# Minibinder edits against an Armatimonas DUF4258 protein

The target was a DUF4258 domain-containing protein from Armatimonas, possibly a single domain of it. Its binding site combined a largely hydrophobic set of strands, their adjoining loops, and a helix bearing histidine and arginines.

Target sequence: MVLQQCDVFSEMGFQKTVHFERRQVQRGIRDQVVILALKFGRRFYEKGGDRVFFLGRRQLPQGIAPQLADRAQGTAVVVSADGSLITTFRNPDFSKTLRHRQ

Starting 80-residue minibinder: MSEAERIFRRIERLMRRVLSPEDFRVLSRKLRALEALFERGELTTIQVYQLFDEMFDAIPPGDNRAKSEAIFLFRRLANQ

Backbone model:
Amino acid sequence: MVLQQCDVFSEMGFQKTVHFERRQVQRGIRDQVVILALKFGRRFYEKGGDRVFFLGRRQLPQGIAPQLADRAQGTAVVVSADGSLITTFRNPDFSKTLRHRQ
Amino acid sequence: MSEAERIFRRIERLMRRVLSPEDFRVLSRKLRALEALFERGELTTIQVYQLFDEMFDAIPPGDNRAKSEAIFLFRRLANQ
């Protein structure tokens, strides 16, 4: 474990919810992955100002450790308009599912 | 039929196709509760994603197509 900052999300303007933390534990999505998604993820805007941050292959920073890249790729983070972190999950077909390509 | 009604029916059909009978019974009831909230203009993004999370966890681990379909449908529902 390399990164452990309880306030990093509030410094970025986000607030974790109990539901969000529960899904992190259930799905093995660590804070450093969530932080990567919020910093580098592709943003999709939804109704009412909600946002989805999606960490695809192209969004991963250069030089990232391969194990971290493997854990991070495909991660989505859903954020309400007020900055509350709603949920997080890994999307196995991330590009097509998050964009209405059909 | 409205776009929202079509989305709710597609979600229910996906649930029936991929979930155990017990999970289908529980989650389809919750889906109908969300539809009632939608009809009153009271459905929130948080409520949509809370049900999504339960369904996503109930889909068999190897069924990536069903997981992707759920992501697609619930995102569309959240945007209604």
């Amino acid at each position: 474990m390399v990164l452990q900052q309880c306030d990093v999300f509030s410094e970025m303007g986000f607030q974790k919810t109990v539901h969000f933390e529960r899904r992190q534990v259930q799905r093995g999505i660590r804070d450093q992955v969530v932080i990567l998604a919020l910093k580098f993820g592709r943003r999709f805007y939804e109704k009412g100002g909600d946002r989805v941050f999606f960490l695809g292959r192209r969004q991963l920073p250069q030089g990232i450790a391969p194990q971290l890249a493997d854990r991070a790729q495909g991660t989505a983070v859903v954020v309400s308009a007020d900055g509350s972190l709603i949920t997080t999950f890994r999307n196995p077909d991330f590009s097509k599912t998050l964009r209405h390509r059909q | 039929m409205s776009e929202a009604e079509r989305i709710f029916r597609r979600i229910e059909r996906l649930m029936r196709r991929v979930l155990s009978p017990e999970d289908f019974r529980v989650l389809s009831r919750k889906l109908r509760a969300l539809e009632a909230l939608f009809e009153r203009g009271e459905l929130t993004t948080i409520q949509v994603y809370q049900l999504f999370d339960e369904m996503f966890d109930a889909i068999p681990p190897g069924d990536n197509r069903a997981k992707s379909e759920a992501i697609f449908l619930f995102r569309r529902l959240a945007n209604q």

All structures and outcomes here were computed predictions, and none was measured. Each design was made from the incumbent, meaning the best design so far.

## Helix 3 and the target's strands

The first design changed binder glutamate 54 to leucine and ranked worse than the start. Neither side chain held a lasting contact with the target. Binder Ile46 lost its packing against target Ile86, but the contacts did not show how the edit caused this.

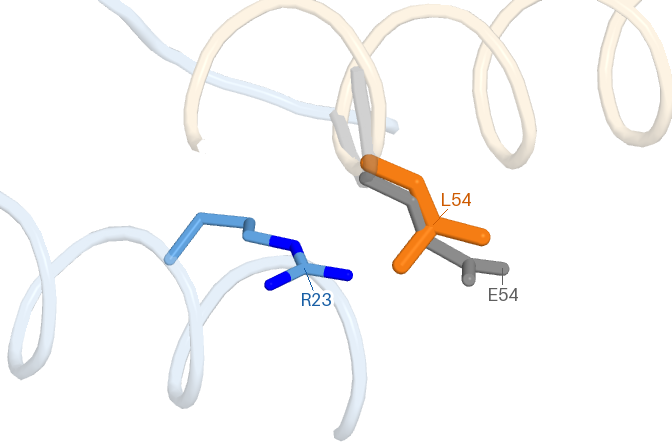
Glutamate 54 to leucine, with the old side chain gray, the new one orange and target Arg23 blue. The close-ups each come from a single predicted structure, whose polar contacts are dashed; the discussion ignores those that don't recur across predictions.

Changing binder threonine 45 to tyrosine was predicted to impair binding. The threonine had rested against target Asp50 and hydrogen-bonded to it, whereas the tyrosine could not be placed reliably. A bulky, rigid ring may have been a poor match for this polar spot.

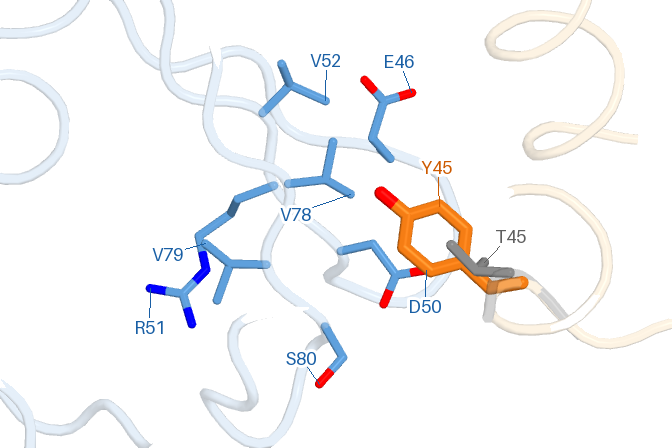
Threonine 45 to tyrosine, with target residues including Glu46, Asp50 and Val78.

A design pairing binder isoleucine 46 to arginine with tyrosine 49 to methionine ranked lower, so the start remained the incumbent. The isoleucine had lain against target Ile86, while the tyrosine had hydrogen-bonded to target Glu46 and packed against Val78 and Thr87. The placement of both replacements was uncertain, and neither edit could be blamed alone.

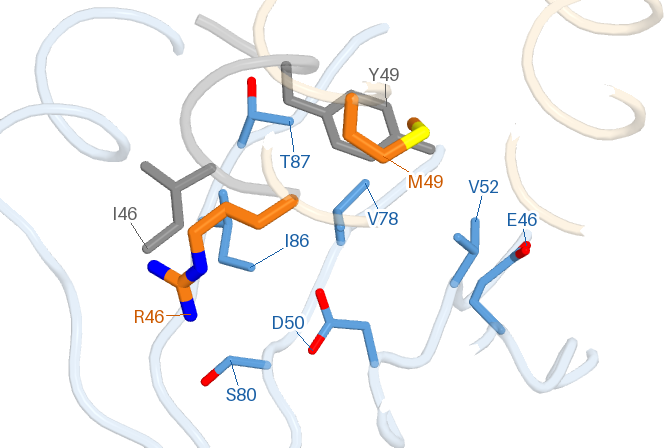
Isoleucine 46 to arginine and tyrosine 49 to methionine, with target Glu46, Val78, Ile86 and Thr87.

## Helix 4 against the strands and loops

Binder phenylalanine 72 to asparagine was predicted to be tolerated, with no gain, and was not kept. The ring had only grazed target Thr97 and His100, so there was probably little to lose. The asparagine found no regular partner, and binder Arg75 stopped packing against target Leu98 at no apparent cost.

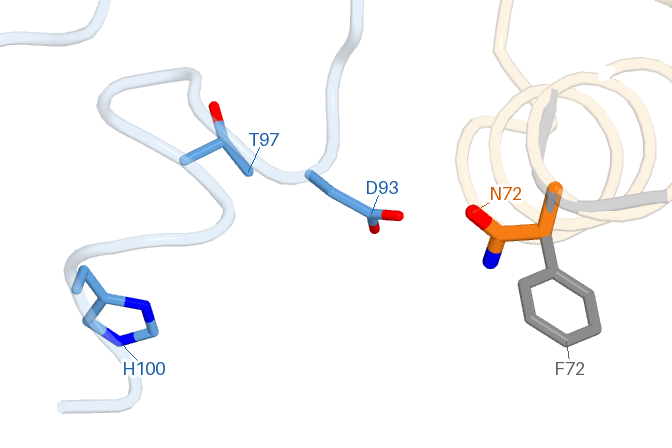
Phenylalanine 72 to asparagine, with target Asp93, Thr97 and His100.

With binder arginine 75 changed to phenylalanine, the design ranked far better and became the incumbent. The arginine had formed a salt bridge with target Glu46 and touched Leu98, hydrogen-bonding to its backbone. The phenylalanine instead lay against target Phe44, Tyr45, Glu46, Asp50, Arg51 and Val52. Covering this strand surface with a flat, nonpolar ring was probably worth more than the ion pair, since even charged residues offer carbon atoms to pack against.

Other contacts shifted too. Binder Tyr49 moved its hydrogen bond from target Glu46 to Asp50 and reached Ile86, while binder Thr45 lost its hold on target Asp50. Binder Asn64 gained a backbone hydrogen bond with target Asn91.

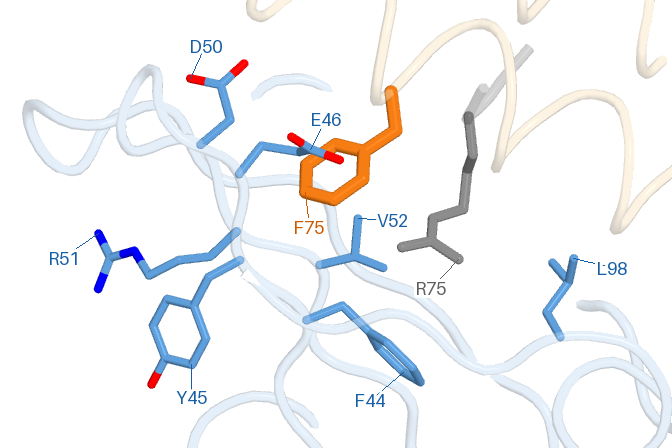
Arginine 75 to phenylalanine, with target Phe44, Tyr45, Glu46, Asp50, Arg51, Val52 and Leu98.

Binder serine 68 to methionine was predicted to be very damaging and was dropped. The serine's hydrogen bond to target Asn91 gave way to packing against target Phe94. This suggested that a small polar group suited the loop better than a long hydrophobic one.

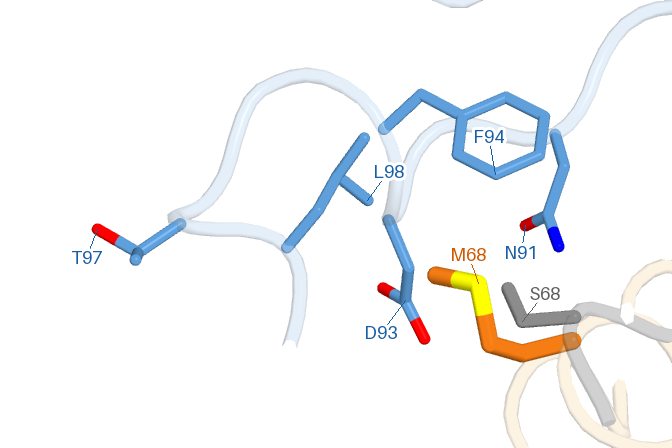
Serine 68 to methionine, with target residues including Asn91 and Phe94.

## Helix 3 and the target's helix

The design changing binder glutamine 50 to arginine ranked far below the incumbent. The glutamine had only brushed target His19. The arginine packed against it, but binder Phe75 lost contact with target Phe44. Positive charge may have been unwelcome beside a target helix that already carried Arg23 and Arg27.

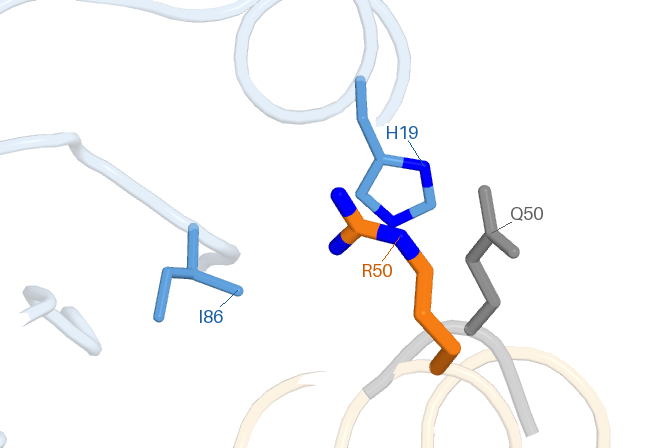
Glutamine 50 to arginine, with target His19 and Ile86.

Editing binder aspartate 53 to serine was predicted to impair binding severely, and the incumbent stood. The aspartate had hydrogen-bonded to target His19 and Thr87, leaned on Arg23 and formed a salt bridge with Arg27. The serine's position was poorly defined. A short, neutral hydroxyl probably could not replace a carboxylate serving several partners at once.

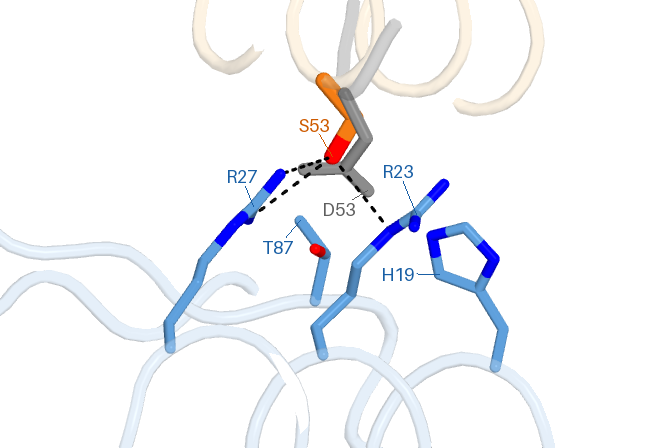
Aspartate 53 to serine, with target His19, Arg23, Arg27 and Thr87.

## Helix 2 and the loop-facing side of helix 4

Together, binder glutamate 35 to arginine and alanine 36 to glycine left the ranking about the same, and neither was carried forward. Both positions lay on helix 2, without persistent target contacts before or after.

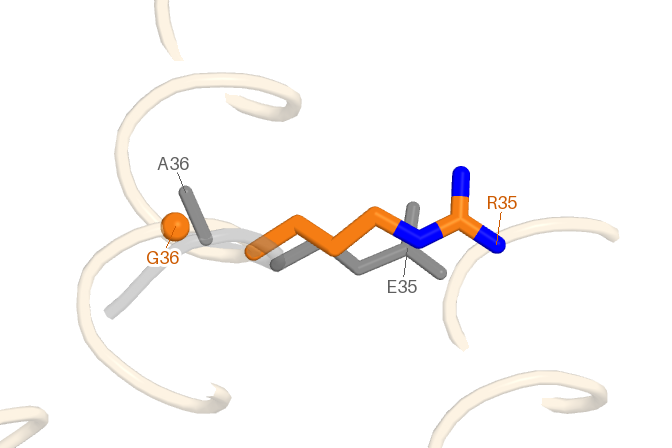
Glutamate 35 to arginine and alanine 36 to glycine, with no target residue near enough to draw.

Binder phenylalanine 72 to methionine ranked about level with the incumbent, which was retained. In this background the ring touched target Leu98, and the methionine touched both Phe94 and Leu98. Binder Arg76 also came close to target Arg101, a pairing of like charges. As asparagine had been neutral here too, the position appeared permissive.

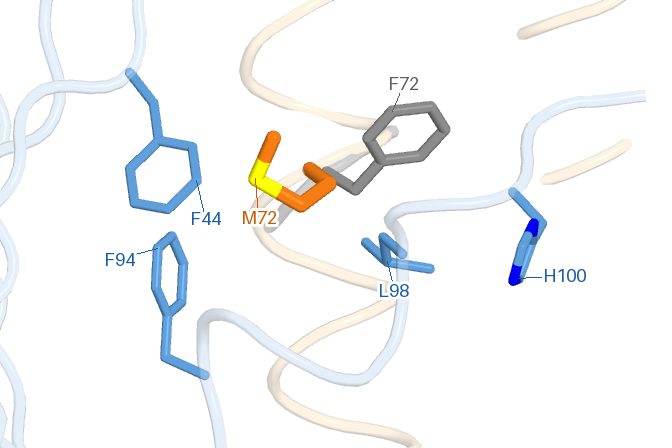
Phenylalanine 72 to methionine, with target Phe44, Phe94, Leu98 and His100.

The edit of binder serine 28 to glycine was predicted to be neutral and was not adopted. Neither residue engaged the target steadily from helix 2. Binder Phe72 picked up a contact with target Phe94, without evident benefit.

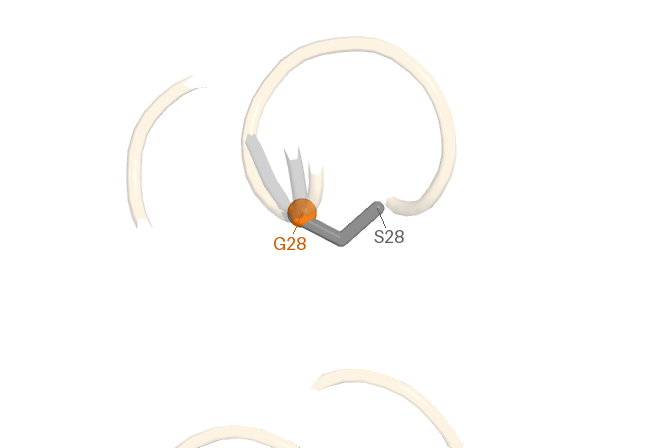
Serine 28 to glycine, with no target residue close enough to show.

## Helix 3 around target His19, Ile86 and Phe89

Combining binder glutamine 50 to alanine with phenylalanine 52 to valine gave a design that ranked far worse. The glutamine had made only glancing contact with target His19, while the phenylalanine had packed against target Phe89. Neither new side chain could be positioned with confidence. Loss of the aromatic pairing was a plausible cause, but neither edit was tested alone.

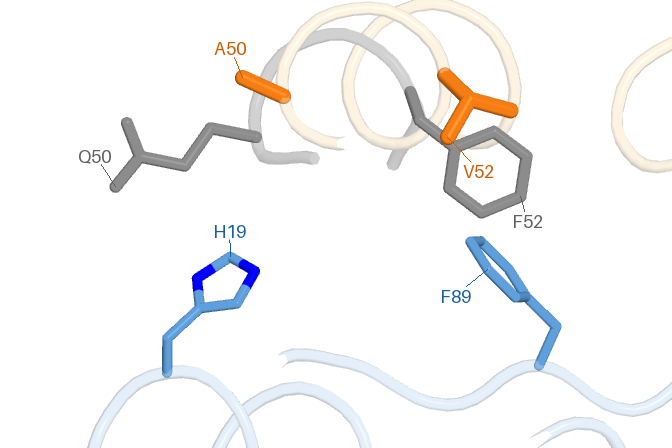
Glutamine 50 to alanine and phenylalanine 52 to valine, with target His19 and Phe89.

Binder isoleucine 46 to methionine was predicted to improve binding, and it joined Phe75 in the incumbent. By this stage the isoleucine scarcely reached target Ile86, whereas the methionine packed against target Thr17, His19 and Ile86. Its longer, unbranched chain probably spanned a gap while staying nonpolar. Binder Asp53 also gained packing against target His19 and a backbone hydrogen bond with target Arg27.

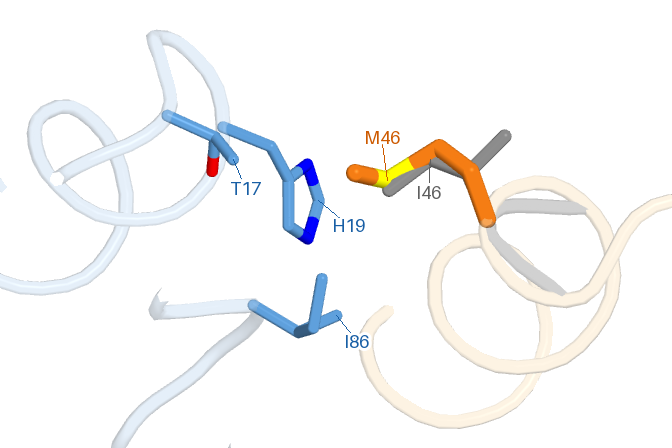
Isoleucine 46 to methionine, with target Thr17, His19 and Ile86.

## The strand face, its rim and helix 1

The design with binder threonine 45 to lysine and isoleucine 71 to phenylalanine ranked higher, and both edits entered the incumbent. The threonine had only skimmed target Asp50. The lysine lay against that aspartate, formed a salt bridge with it and hydrogen-bonded to the backbone of target Gly48. The phenylalanine kept the isoleucine's contacts with target Phe89 and Phe94 and extended to Val52 and Val78.

Elsewhere, binder Ser68 traded packing against target Thr97 for a hydrogen bond to the Ser95 backbone, and binder Phe72 reached target Ser95 and Lys96. Binder Asp53 lost packing against target His19 and Thr87. The gain could have come from charge pairing, fuller hydrophobic packing or both.

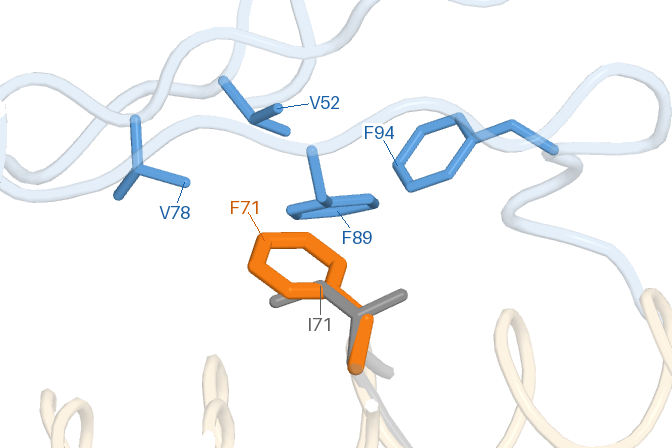
Isoleucine 71 to phenylalanine, with target Val52, Val78, Phe89 and Phe94.

Changing binder arginine 17 to leucine made no clear difference to the ranking, so the arginine stayed. This helix 1 position had no consistent target contact with either side chain.

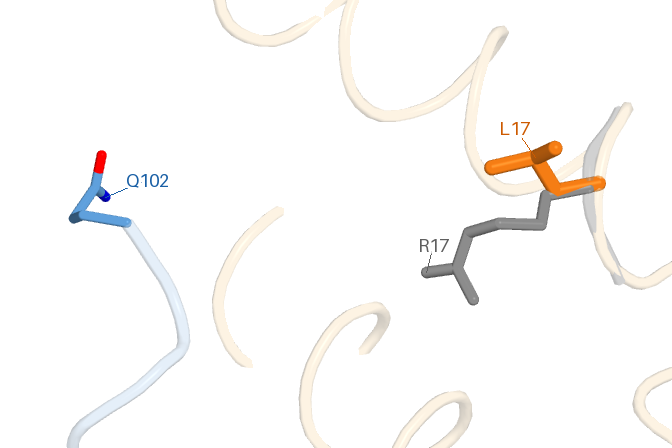
Arginine 17 to leucine, with target Gln102.

Binder phenylalanine 71 to glutamine was predicted to be strongly damaging. The glutamine still met target Phe89 and Phe94 but no longer reached Val52 or Val78, and its polar amide probably suited this hydrophobic patch poorly. Binder Asp53 gained contacts, including a salt bridge with target Arg23. However, binder Gln50 and Phe56 lost packing against target His19 and Arg27, respectively, and binder Asn64 lost a hydrogen bond to target Asp93.

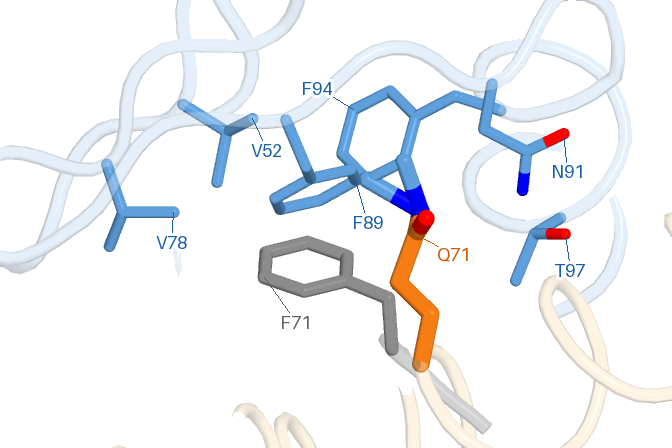
Phenylalanine 71 to glutamine, with target residues including Val52, Val78, Phe89 and Phe94.

## The whole interface

The best design carried threonine 45 to lysine, isoleucine 46 to methionine, isoleucine 71 to phenylalanine and arginine 75 to phenylalanine. It ranked far better than the start, and its interface was predicted with confidence.

Final sequence: MSEAERIFRRIERLMRRVLSPEDFRVLSRKLRALEALFERGELTKMQVYQLFDEMFDAIPPGDNRAKSEAFFLFFRLANQ

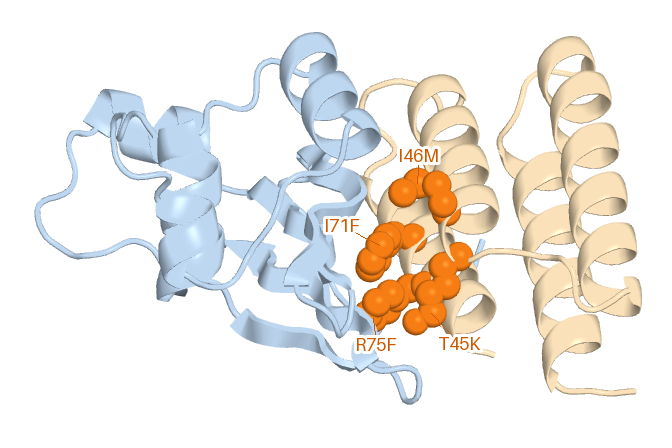
The final complex, with the target pale blue, the binder pale orange and side chains that differ from the start as orange spheres.

The predictions favored aromatic rings from binder helix 4 on the target's strands: Phe75 over target Phe44 and Val52, and Phe71 among target Val52, Val78, Phe89 and the loop residue Phe94. On helix 3 they favored a flexible, nonpolar Met46 beside target His19 and Ile86, and an acidic Asp53 facing target His19 and Arg27. At binder position 68, small, hydrogen-bonding serine was preferred. Binder Lys45, Tyr49 and Phe52 also appeared well matched, though the evidence for each came from paired edits.

The edits to avoid were those placing tyrosine at binder position 45, arginine at 50, serine at 53, methionine at 68, glutamine at 71 or, for unclear reasons, leucine at 54. Those tried at position 72 and on helices 1 and 2 made little predicted difference.